Reading the interface of a minibinder for a sigma factor

The target is a sigma-70 family RNA polymerase sigma factor from the PVC group, possibly just one domain: MAADSPNSDAPPPLSTERQEGFVRLLNEAHGLLLRYVMSLLGNRHDAEDVLQRSSVVMWRRFATFEPGTDFIAWATTVAFYEVRNFQRVTGRCQLKFDDELMHMLAAERVDLVRQWSRRTEALELCVEKLDRASRTLVEAVYTEGMPAHEVARQQGCAPKTIYNKLNFIRRALAECVQRRLAETTP

The starting design is a 91-residue minibinder: MKFKYPYLLFVIMAEQFPDAFADVLTVEEADKFIKKIKKLNFKSKYLKKVVLKVLEQSKEQLKKMSDKEAKKIAGAVAFLLVFLLVKDNSN

The site is largely helical. Binder helix 1 lies against target Leu123, Tyr142 and Leu173. Helix 3 follows the target's Leu95–Asp98 loop onto Leu101 and Met104, while helix 4 reaches target Leu112 and Trp116. All structures and binding outcomes here come from computation, not measurement. Each candidate carries binder mutations made on the current lead, the best design so far.

1. Q: Should Phe3→Val/Gln57→Phe bind worse than the starting design? Phe3 rests on target Thr120 and Glu124, while Gln57 touches target Phe97 and Leu101 and hydrogen-bonds to Asp98. A: Yes, predicted binding is worse, and the start remains the lead. No reliable pose emerges. Phenylalanine cannot make glutamine's hydrogen bonds, a plausible cost, though either mutation could be responsible.

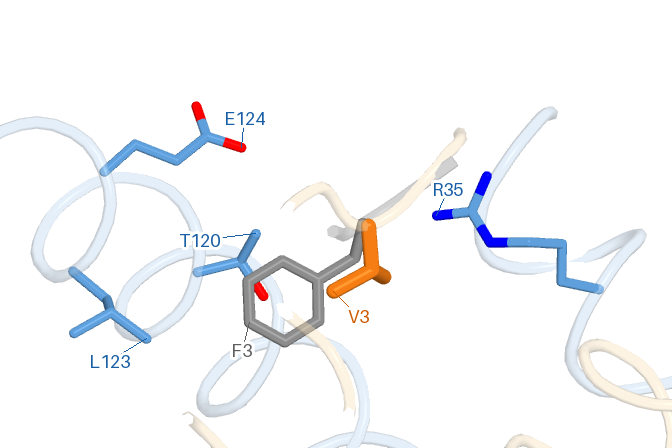
Phe3→Val, with the old side chain gray, the new one orange, and target Arg35, Thr120, Leu123 and Glu124 blue. In every panel, a dashed line is a polar contact in that particular model; the text follows the consensus of the predictions, so the two can differ.

2. Q: Does the binder do better with Val50→Asp/Ala76→Leu? Val50 sits against target Met104, and Ala76 grazes target Ser39. A: No, it is predicted to bind worse, so both mutations are dropped. The variant's placement is uncertain. A charge beside methionine or crowding by the larger leucine could each explain the loss.

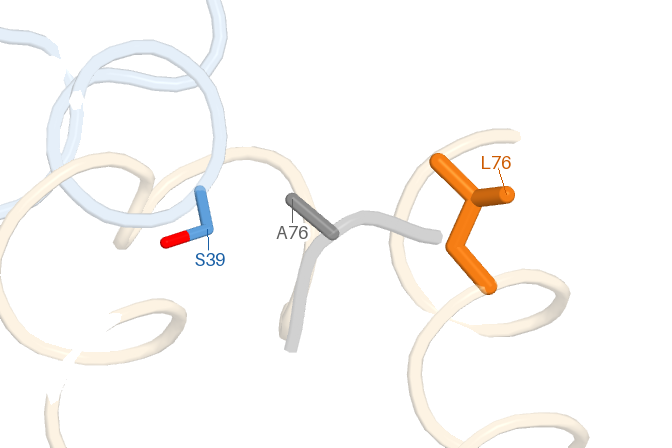
Ala76→Leu, overlaid on the earlier pose, beside target Ser39.

3. Q: Is Pro6→Asp deleterious to binding? Pro6, in helix 1, has no lasting contact with the target. A: No, it is predicted to be advantageous, and this becomes the current lead. Asp6 only brushes target Trp116. Elsewhere, binder Leu8 gains target Val138, while binder Phe3 leaves target Thr120 and Glu124. So little direct contact suggests an indirect benefit, perhaps a resettling of the binder's N-terminal region.

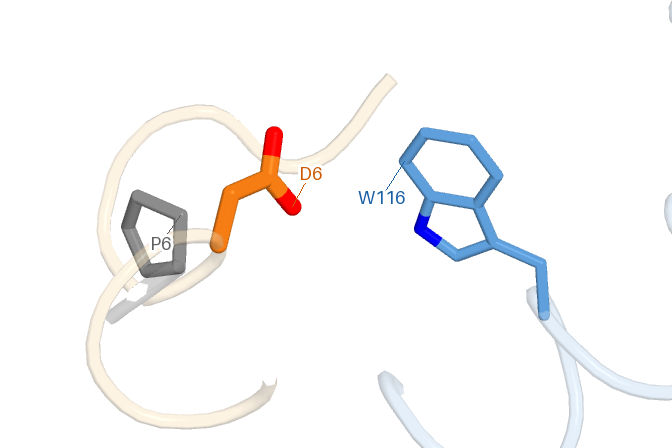
Pro6→Asp beside target Trp116.

4. Q: Which direction does binding move with Lys2→Asn/Val50→Ile? Lys2, in the opening loop, touches target Glu124, and Val50, in helix 3, touches target Met104. A: Upward, by prediction, and both mutations carry forward. Asn2 has no regular partner, while Ile50 keeps target Met104 and also reaches Glu108. Isoleucine's extra carbon may fill the space better, although its effect is not isolated.

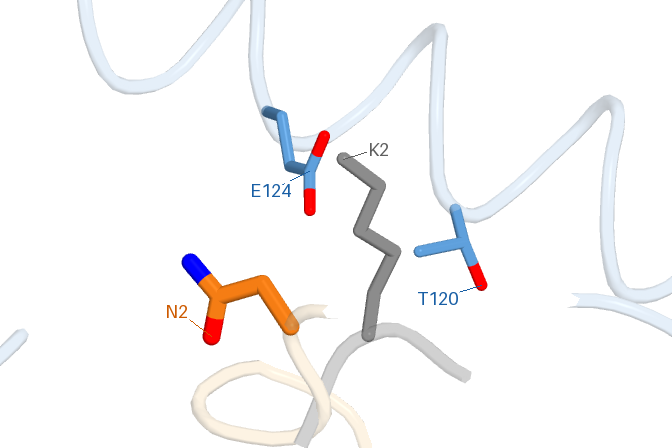
Lys2→Asn with target Thr120 and Glu124.

5. Q: How does Ile50→Glu/Lys87→Met compare with the current lead? Ile50 lies against target Met104 and Glu108, and Lys87, in helix 4, forms salt bridges with target Glu108 and Asp111. A: It is expected to underperform by a wide margin and is set aside. The pose shifts, and neither new residue holds a target contact. Adding a negative charge while removing a positive one probably suits this acidic stretch poorly.

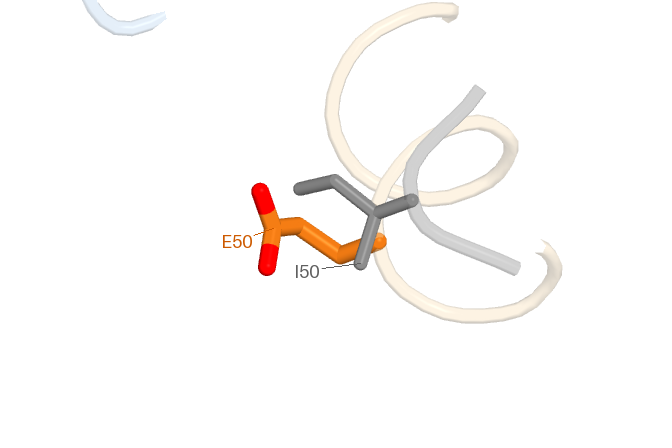
Ile50→Glu, with the earlier binder overlaid on the new pose and no target residue near enough to draw.

6. Q: What does Gln57→Glu/Gln61→Asn do to affinity? These helix 3 glutamines hydrogen-bond to the target's backbone at Asp98 and Lys96, respectively. A: Predicted affinity decreases sharply, so the lead stands. Without a trustworthy pose the cause is conjecture: Glu57 may repel target Asp98, and the shorter Asn61 may not reach the backbone.

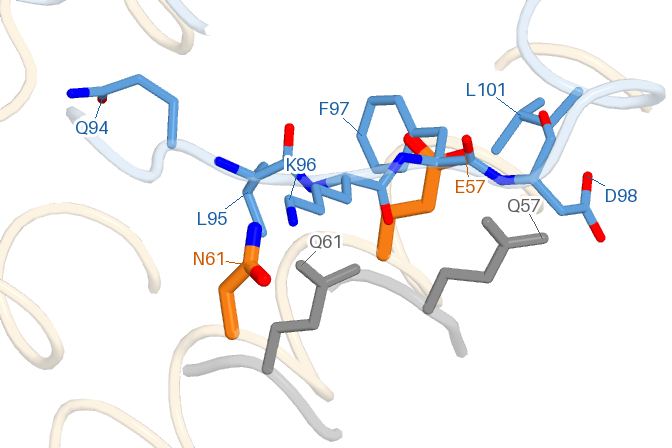
Gln57→Glu/Gln61→Asn, overlaid on the earlier pose, with target Gln94 through Asp98 and Leu101.

7. Q: In deciding what to keep, should we expect Gln61→Met to bind worse than the current lead? Gln61 lies along target Leu95 and Lys96, hydrogen-bonding to the latter's backbone. A: Yes, modelled binding is worse, and glutamine stays. Met61 touches the same residues but lacks the hydrogen bond, which suggests that the amide offers something packing alone cannot replace.

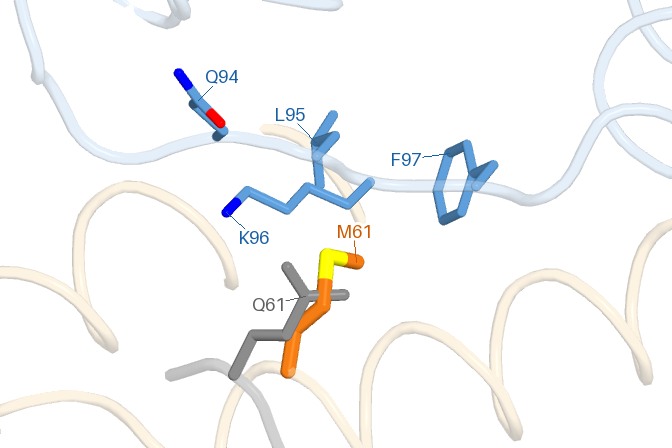
Gln61→Met with target Gln94, Leu95, Lys96 and Phe97.

8. Q: Does the binder hold the target better with Leu9→Glu/Tyr46→Arg? Leu9, in helix 1, contacts target Arg119 and Leu123, and Tyr46, in helix 3, covers target Met104 and Glu108. A: No, computed binding is worse, and neither is kept. Glu9 forms a salt bridge with target Arg35 and hydrogen-bonds to Trp116 and Thr120. Arg46 pairs with target Glu108 but leaves Met104. The new polar contacts may not repay the cost of losing nonpolar packing and stripping water from charges.

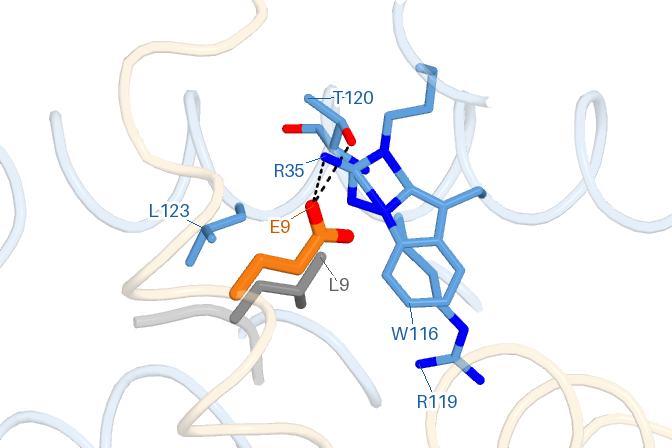
Leu9→Glu among target Arg35, Trp116, Arg119, Thr120 and Leu123.

9. Q: Does Asn2→Ser/Ile73→Glu harm binding? Asn2 has no persistent contact, and Ile73, in helix 4, touches target Leu95. A: No, the pair is predicted to help and joins the lead. Ser2 makes a backbone hydrogen bond with target Arg35. Glu73 stays against target Leu95, which binder Leu62 and Met65 now also reach. Either the new bond or closer packing around the target loop could account for the gain.

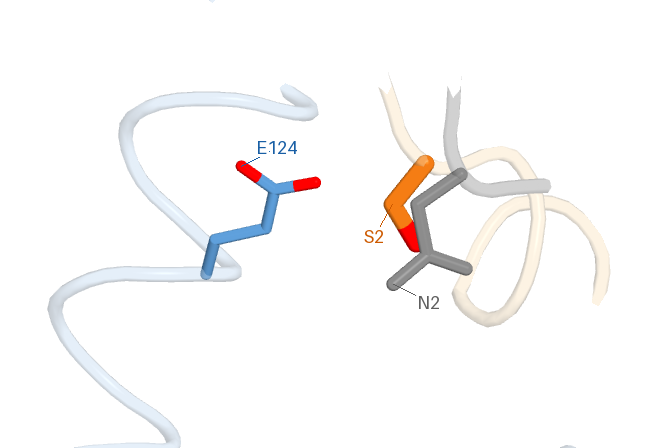
Asn2→Ser with target Glu124.

10. Q: Which way does binding go with Val54→Lys? Val54, in helix 3, nestles against target Leu101 and Leu105. A: Steeply downward in the prediction, so valine is retained. No dependable pose is found. The likely difficulty is that a long, charged side chain has neither room nor a partner between these leucines.

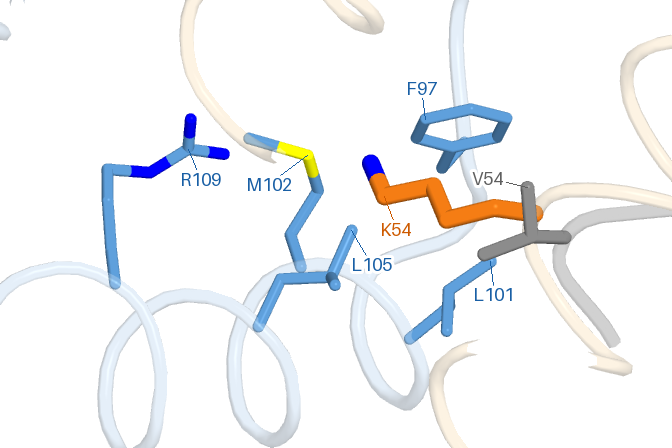
Val54→Lys, overlaid on the earlier pose, with target Phe97, Leu101, Met102, Leu105 and Arg109.

11. Q: How does Phe83→Gln fare against the current lead? Phe83, in helix 4, leans on target Gln115 and Trp116. A: It is predicted to outperform the lead and replaces it. Gln83 still touches target Trp116, and binder Leu9 and Met13 now meet that ring too, although binder Lys4 loses a backbone hydrogen bond with target Thr143. A slimmer side chain may let helix 1 settle against the tryptophan.

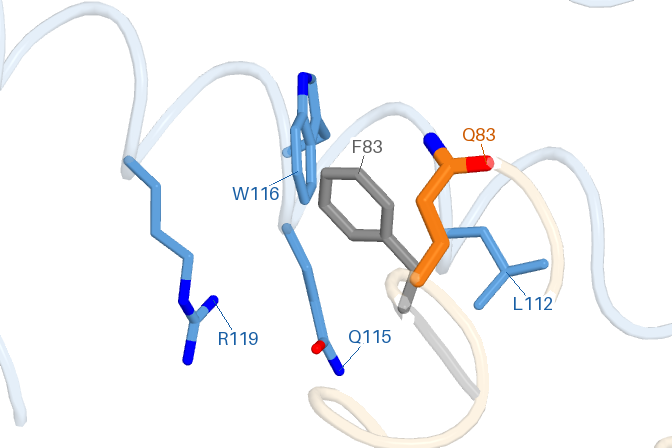
Phe83→Gln with target Leu112, Gln115, Trp116 and Arg119.

12. Q: What is the effect of Lys4→Arg/Lys87→Pro on affinity? Lys4, in the opening loop, pairs with target Glu139 and touches Thr143, while Lys87 pairs with target Glu108 and Asp111 and touches Leu112. A: Computed affinity decreases greatly, and the candidate is dropped. Arg4 keeps the salt bridge to target Glu139, but Pro87 makes no stable contact. Its lost salt bridges, and perhaps a disturbed helix 4, are the likelier causes, though Arg4 may contribute.

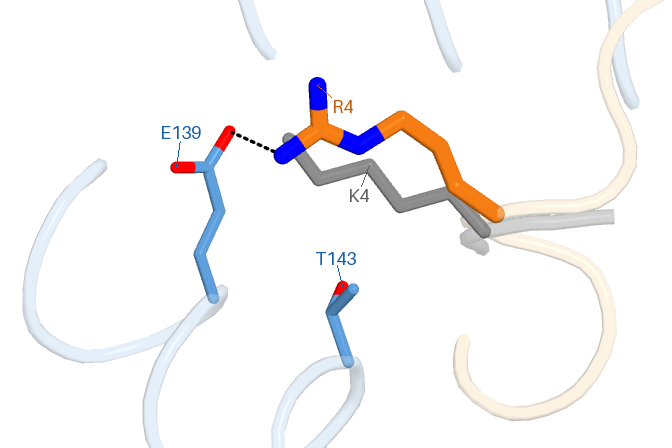
Lys4→Arg with target Glu139 and Thr143.

13. Q: Should Leu8→Tyr/Ser58→Val bind worse than the current lead? Leu8, in helix 1, sits among target Leu123, Val138, Tyr142 and Leu173, and Ser58, in helix 3, touches target Leu95. A: Yes, far worse by prediction, so the lead is unchanged. Tyr8 keeps the same neighbours and Val58 adds target Phe97, but binder Tyr5 loses its hydrogen bond and packing with target Glu139. Tyr8 may be too bulky for the pocket, displacing the nearby binder loop.

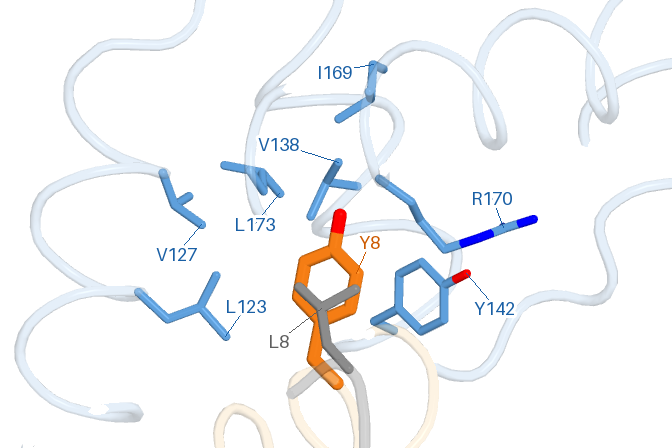
Leu8→Tyr among target residues including Leu123, Val138, Tyr142 and Leu173.

14. Q: Is binding better with Leu9→Glu/Ser58→Val? Leu9 now contacts target Trp116, Arg119, Thr120 and Leu123, while Ser58 touches target Leu95. A: No, it is modelled as worse, and neither mutation carries forward. Glu9 forms a salt bridge with target Arg119 but leaves Thr120 and Leu123, and Val58 again reaches target Phe97. Both Glu9 candidates lose ground, hinting that leucine fits better, but so do both Val58 candidates, so the cause stays unresolved.

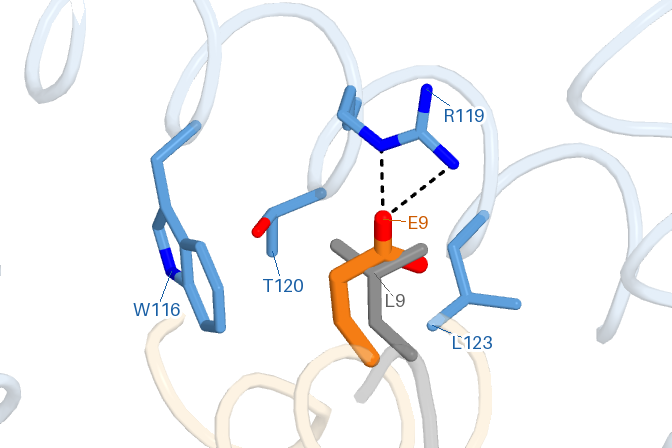
Leu9→Glu with target Trp116, Arg119, Thr120 and Leu123.

15. Q: Is Gln83→Arg deleterious to binding? Gln83 rests against target Trp116. A: No, it is predicted to be about neutral, and the lead keeps glutamine. Arg83 preserves that contact while coming near the like charge of target Arg109. The position seems to accept either flexible polar side chain.

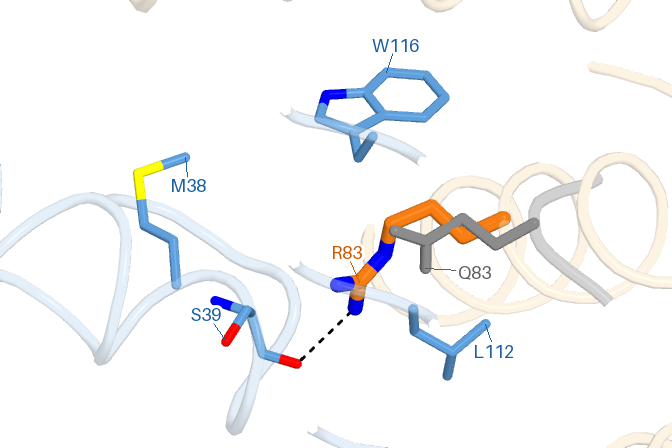
Gln83→Arg with target Met38, Ser39, Leu112 and Trp116.

The best design overall is candidate 11, which differs from the start by Lys2→Ser/Pro6→Asp/Val50→Ile/Ile73→Glu/Phe83→Gln. It is predicted to bind far better than the start, with a confidently modelled interface in which Asp6 now pairs with target Arg35 and hydrogen-bonds to target Trp116.

Its sequence is: MSFKYDYLLFVIMAEQFPDAFADVLTVEEADKFIKKIKKLNFKSKYLKKIVLKVLEQSKEQLKKMSDKEAKKEAGAVAFLLVQLLVKDNSN

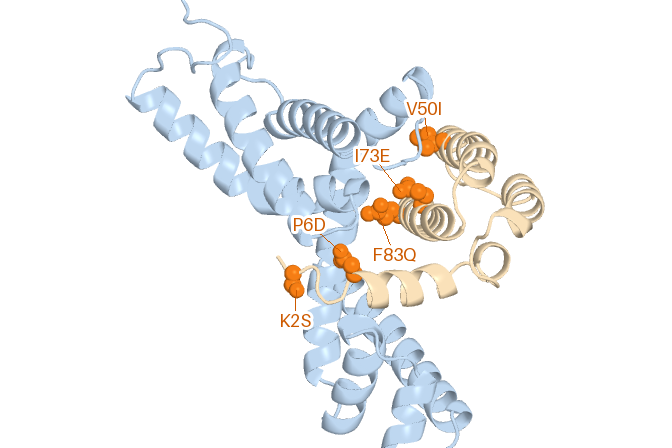
The final complex, with the target pale blue, the binder pale orange, and side chains that differ from the start as orange spheres.

What does this target want from a binder? The predictions favor aliphatic side chains on its nonpolar patches: binder Leu8 and Leu9 around target Leu123, and binder Ile50 and Val54 along target Leu101, Met104 and Leu105. They favor glutamines at binder positions 57 and 61 to hydrogen-bond with the target loop's backbone, and lysine at 87 opposite target Glu108 and Asp111. Near target Trp116, they prefer aspartate to proline at binder position 6, and glutamine or arginine to phenylalanine at 83. Binder Ser2 and Glu73 are supported only as a pair.

The predictions disfavor lysine at binder position 54 and methionine at 61, each tested alone. Paired mutations argue, less directly, against acids at 9, 50 and 57, tyrosine at 8, and giving up Lys87. An added salt bridge does not ensure better predicted binding, particularly where it replaces nonpolar packing.